# A minibinder and a phage ABA sandwich domain

Our target is the phage ABA sandwich domain-containing protein from Desulfovibrionaceae.

Target sequence: MPDAKIEKVEKQLQQVFGDEMPANPTKDISAALQLAECLEAKGFSFAMKDCCPKSLDDSLWRAVFSKDETKFMAEDAQSAVAICVAAVDALSSE

Starting binder: QRERSISLFLYFERGDILEIKASYYDPRGGPRYPFYARVPKSRITDEILEELLDAAREFLREVAEQ

Backbone model:
Amino acid sequence: MPDAKIEKVEKQLQQVFGDEMPANPTKDISAALQLAECLEAKGFSFAMKDCCPKSLDDSLWRAVFSKDETKFMAEDAQSAVAICVAAVDALSSE
Amino acid sequence: QRERSISLFLYFERGDILEIKASYYDPRGGPRYPFYARVPKSRITDEILEELLDAAREFLREVAEQ
Repeated sequence: MPDAKIEKVEKQLQQVFGDEMPANPTKDISAALQLAECLEAKGFSFAMKDCCPKSLDDSLWRAVFSKDETKFMAEDAQSAVAICVAAVDALSSE
Repeated sequence: QRERSISLFLYFERGDILEIKASYYDPRGGPRYPFYARVPKSRITDEILEELLDAAREFLREVAEQ
């Protein structure tokens, strides 16, 4: 069964980026980082952190886009998903 | 009563470099130097990023076991 969160965020990214969207941004971290780079070109600051400091085998990634004292953040076990969700939230607020 | 902490960050530096920084803090053991890896944006691939993240995690595992 497809993950509704992933399908929703990919549709939203397609609407914002159109033909400029890299392939598989929710699966490939390099593609997600291309989106983050695009947001930095729009004036956002990007950073992310692994939130599971007690275990190196378990990850919960937090991606944050910041602009004008406003932060848009998302968490996911998959780093690419966290980036994509935070990116959509940041771009939808403009 | 500070606890041991580990961190693993990923962010852009100077707009053209991706930086991975892994840090370990032990309030009883004194300062520790972080692990750094830097990749130019033009060289980013999934394979390179996963390799560098694995190296950062191995660093954190080794220092946490001391």

Every structure and binding outcome here comes from computation, not from experiment.

## The first strand and its surroundings

We begin with I6→F + L8→W + R57→T. On the binder's first strand, I6 touches target P53, while L8 rests against target D50 and W61 and shares a backbone hydrogen bond with D50. Binder R57, on the helix, grazes target D50, L56, S59 and W61. Next to the starting design, this mutant is predicted to bind far worse. No reliable complex emerges. The larger rings may crowd the strand, but we cannot separate the replacements.

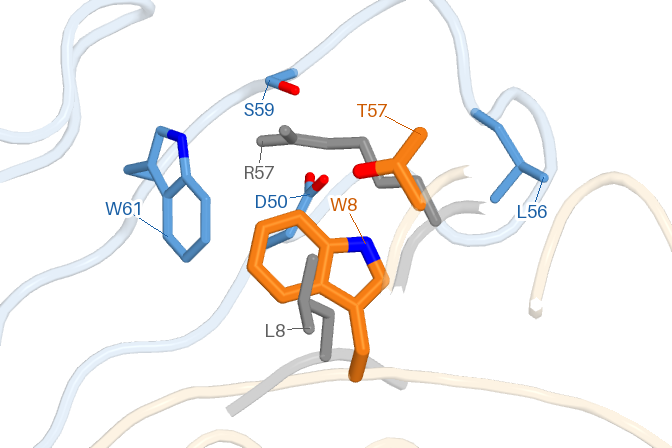
L8→W and R57→T overlaid on the earlier pose near target D50, L56, S59 and W61, with old side chains gray, new ones orange and target residues blue. Throughout, dashed lines are the polar contacts of just the one model drawn; the discussion ignores those that don't recur across predictions.

R2→P changes a binder loop residue with no lasting target contact. Here the replacement keeps predicted binding about steady. Proline makes no lasting contact either, which probably explains the indifference, and we keep R2.

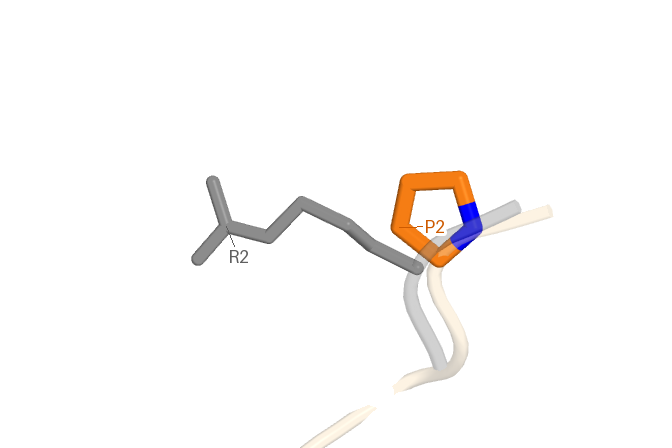
R2→P, with no target residue near enough to draw.

Now take Y11→I + F12→Y + T45→N. On the binder's strand, Y11 touches target A47, and F12 nestles among target L33, A36, E37, E40 and F46. Binder loop residue T45 brushes target S30. These replacements yield a far looser binder in the prediction, with no dependable placement. Perhaps the site around F12 cannot accommodate a hydroxyl, though the other replacements could also be responsible.

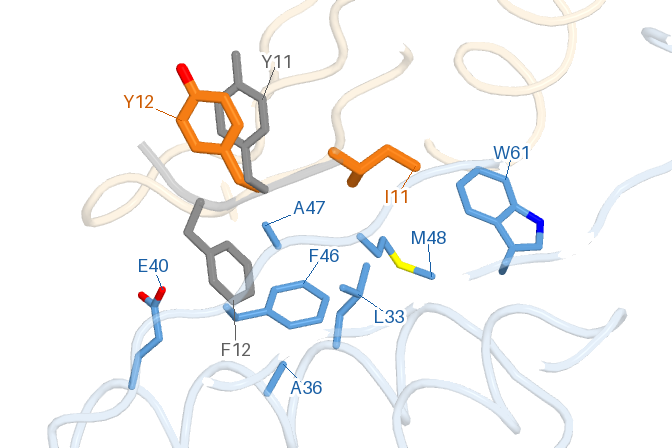
F12→Y and Y11→I overlaid on the earlier pose near target L33, A36, E40, F46 and A47.

## The helix and the loop before it

L49→V shortens a binder helix residue that leans on target I29. Compared with the running best, still our starting design, this mutant is predicted to bind better. Valine keeps the I29 contact, so the smaller hydrophobic group may simply fit more comfortably. We carry V49 forward.

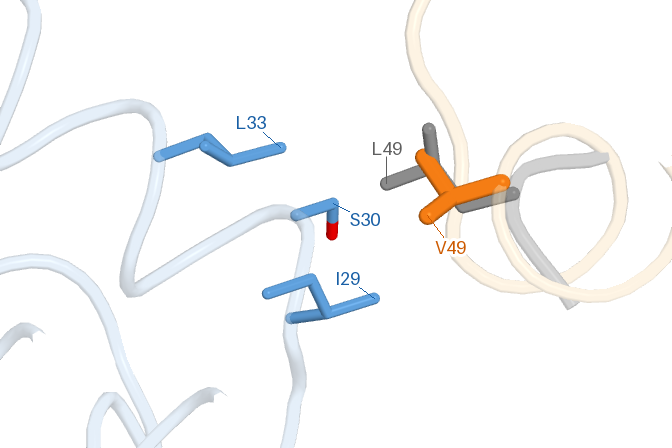
L49→V beside target I29, S30 and L33.

Farther along the helix, L60→W enlarges a residue that has no persistent target contact in the running best. Here the replacement lowers predicted binding. Tryptophan reaches target L56, but binder R57 loses its hydrogen bond to target S59. The ring may gain its contact by disturbing a neighbour, and we keep leucine.

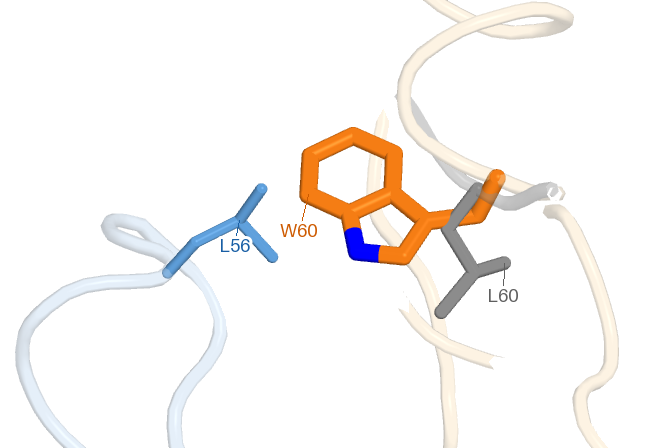
L60→W beside target L56.

What about I44→M, in the binder's loop, where isoleucine lies against target S30 and L33? Applied to this binder, it yields a looser predicted complex. Methionine holds L33 but gives up S30, while binder K41 gains a salt bridge with target E37. The branched isoleucine probably fills this spot better, and it stays.

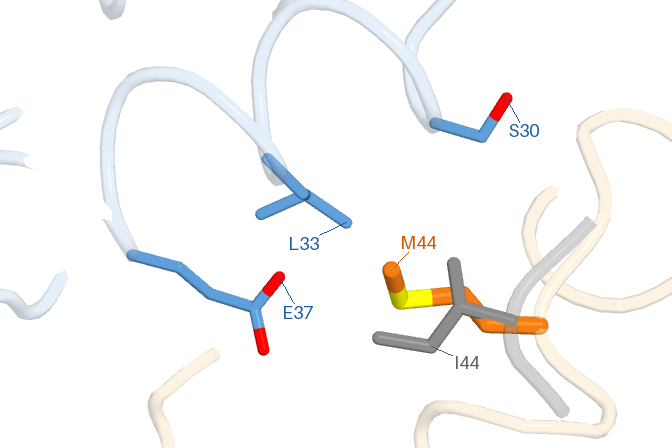
I44→M near target S30, L33 and E37.

## Across the strand and helix

I6→R puts a charge on the strand position touching target P53. Next to the running best, this mutant is expected to bind about equally well. Arginine still touches P53, plausibly through the nonpolar stretch of its side chain. We do not adopt it.

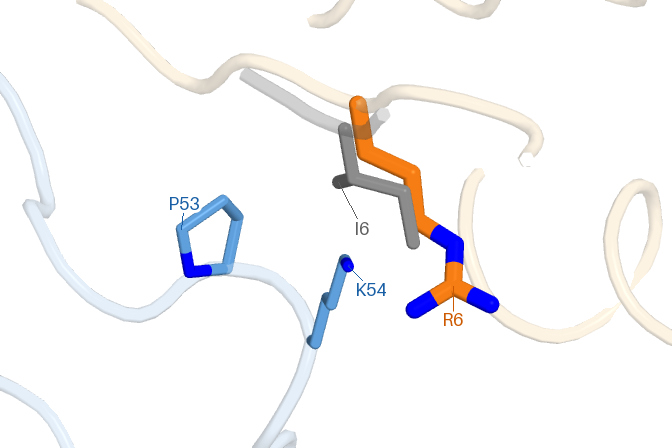
I6→R beside target P53 and K54.

Consider F12→S + E50→G + L60→F. Binder F12 sits between the target's helix and its F46. On the binder's helix, E50 skims target I29 and L60 has no regular partner. Here the combination sharply lowers predicted binding, leaving no trustworthy pose. Serine probably leaves the ring's space unfilled, and glycine may weaken the helix, but neither is tested alone.

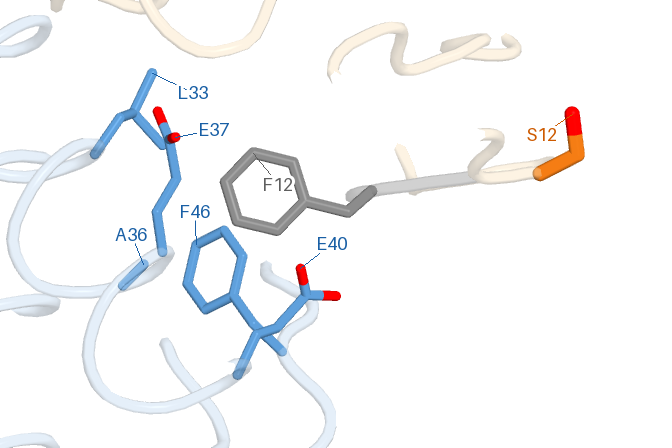
F12→S overlaid on the earlier pose among target L33, A36, E37, E40 and F46.

Next comes E3→D + L8→V + I44→L. Binder loop residue E3 forms a salt bridge with target K54, L8 contacts target D50 and W61, and I44 contacts target S30 and L33. Together, these replacements yield a much looser predicted binder.

The salt bridge and the backbone bond to D50 survive, and binder I6 even picks up target L56. But V8 keeps only its packing against W61, and L44 merely grazes L33. The lost packing is a plausible cause: chemically similar side chains can differ enough in shape to matter.

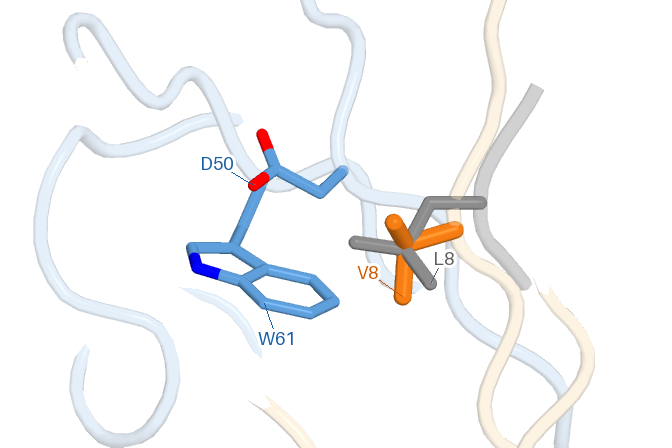
L8→V beside target D50 and W61.

In L8→E + F9→Y + R57→H, we replace the leucine against target D50 and W61, the strand phenylalanine against target K49, and the arginine that now makes a salt bridge with target D50 and a hydrogen bond with target S59. Against the running best, this mutant is predicted to bind far worse, and its placement is uncertain. A likely problem is charge, since an acid arrives beside D50 just as a positive partner leaves.

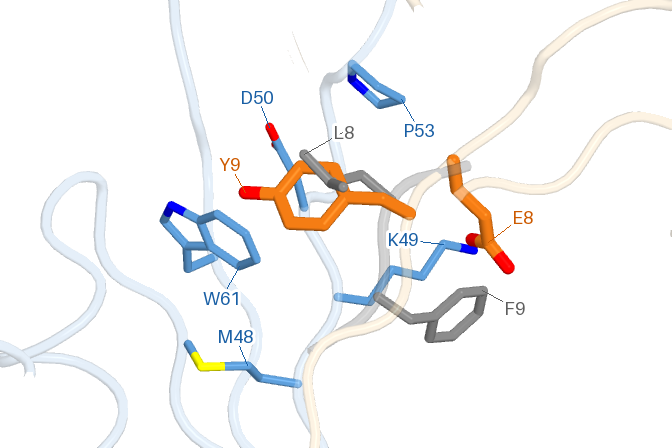
L8→E and F9→Y overlaid on the earlier pose near target M48, K49, D50, P53 and W61.

With I6→M + T45→M + L53→V, we alter the strand's contact with target P53, the loop's faint touch on target S30, and the helix's contact with target W61. Here computed binding falls steeply. There is no credible complex to inspect, so contacts cannot explain the drop, though valine may be too short to cover W61.

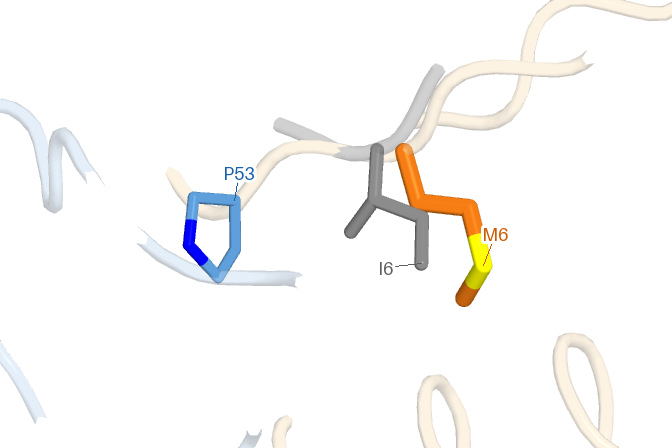
I6→M overlaid on the earlier pose beside target P53.

E65→A removes a charge near the end of the binder's helix, where glutamate has no stable target contact. It yields a binder predicted to be roughly equivalent to the running best. Alanine also finds no partner, presumably why little changes, and E65 stays.

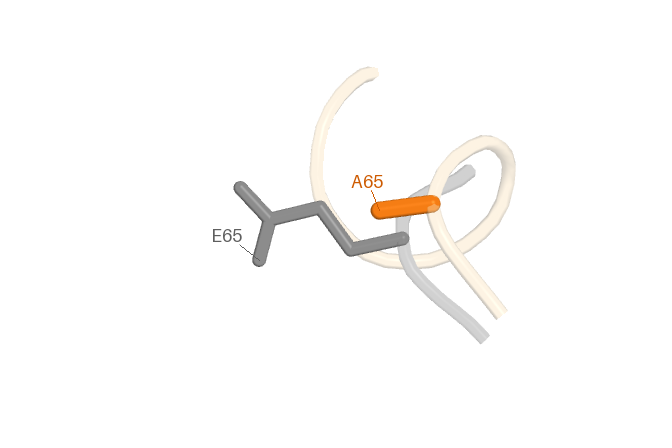
E65→A, with no target residue within drawing range.

Now try I6→L + L8→F + L53→V. Binder I6 meets target P53, L8 meets target D50 and W61, and L53 also meets W61. Next to the running best, this mutant is modelled as binding worse.

On the binder, L6 adds target K54 and F8 keeps leucine's contacts, but V53 scarcely reaches W61. Binder L10 trades target F46 for W61, and binder E3 loses its salt bridge to K54. Packing around W61 seems to rearrange unfavorably, though no single replacement can take the blame.

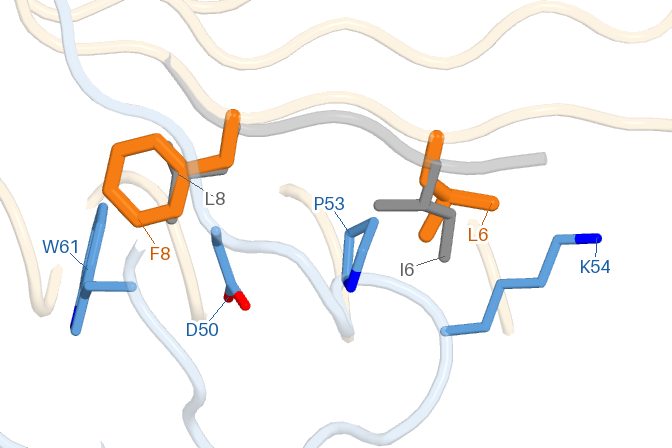
L8→F and I6→L near target D50, P53, K54 and W61.

## The edges of the interface

R4→N + K41→Y + I44→H changes the binder's loops. R4 lightly touches target K54, K41 lies against target E37 and forms a salt bridge with target E40, and I44 covers target S30 and L33. Here the replacements greatly reduce predicted binding, and no convincing pose remains. Removing a positive charge beside the target's acids could hurt, as could putting a polar ring against L33.

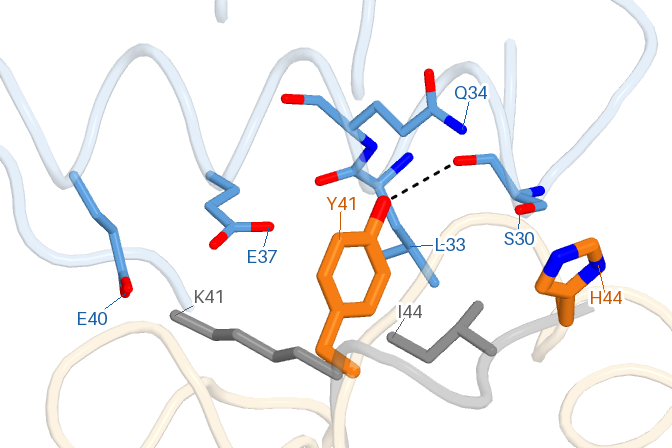
K41→Y and I44→H near target S30, L33, Q34, E37 and E40.

F9→Y, on its own, adds a hydroxyl to the ring resting on target K49. The resulting binder is predicted to be about level with the running best. Tyrosine preserves the contact, suggesting that the earlier loss with F9→Y owed more to L8→E, R57→H or both. Our running best still carries only L49→V.

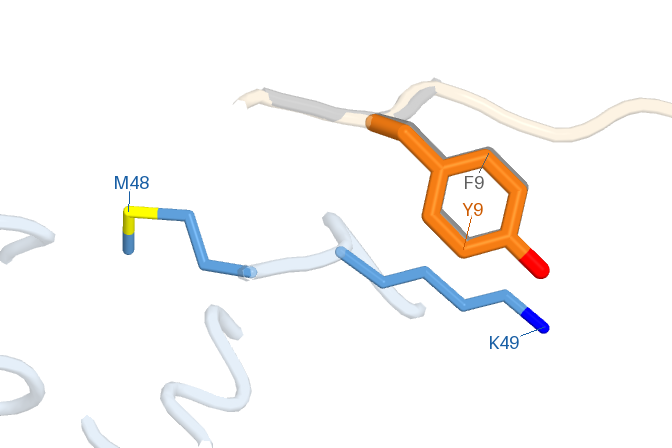
F9→Y beside target M48 and K49.

Take I6→A + I20→V + A64→L. Binder I6 touches target P53, while I20 on the second strand and A64 on the helix have no sustained target contact. Compared with the running best, this mutant is predicted to bind better. A6 retains P53 and L64 reaches target K54, although binder E3 loses its salt bridge there. Leucine against lysine's nonpolar stem may help, but its effect is not isolated. We carry all three replacements forward.

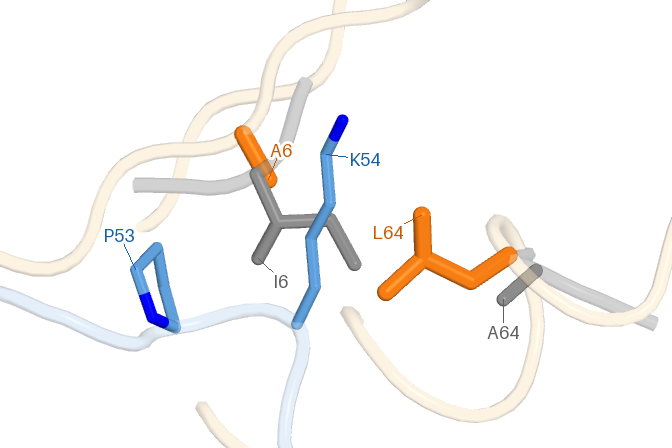
I6→A and A64→L near target P53 and K54.

## The interface as a whole

The overall best is I6→A + I20→V + L49→V + A64→L. It is predicted to bind far better than the start, with a confidently modelled interface.

Final binder: QRERSASLFLYFERGDILEVKASYYDPRGGPRYPFYARVPKSRITDEIVEELLDAAREFLREVLEQ

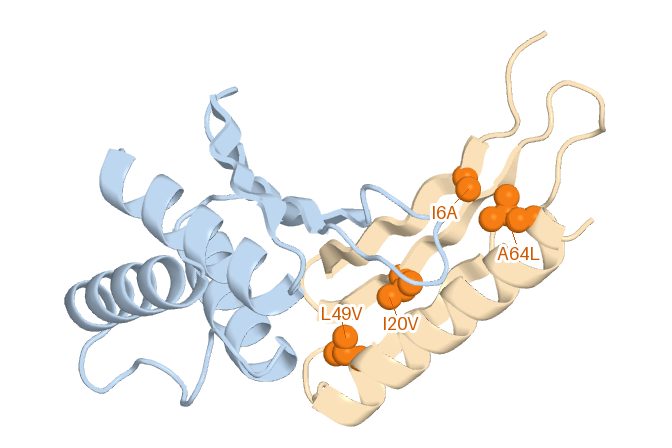
The final complex, with the target pale blue, the binder pale orange and side chains that differ from the start as orange spheres.

So what does this target want? The predictions favor a strand whose backbone pairs through binder L8 and L10 with target D50 and M48. They favor hydrophobic side chains of the right shape around it: binder L8 and L53 against target W61, F12 between the target's helix and F46, I44 by target S30, and a compact V49 against target I29.

Polar contacts complete the modelled interface, with binder K41 meeting target E40, D46 meeting target S30, and R57 meeting target S59. Binder positions 2, 6, 9 and 65 tolerate some variation, and leucine at 64 may add useful packing.

The predictions disfavor methionine at binder position 44 and tryptophan at 60. With less certainty, because those replacements come in groups, they also argue against resizing L8 or making it acidic, making F12 more polar, shortening L53, and giving up the positive charges at 41 and 57.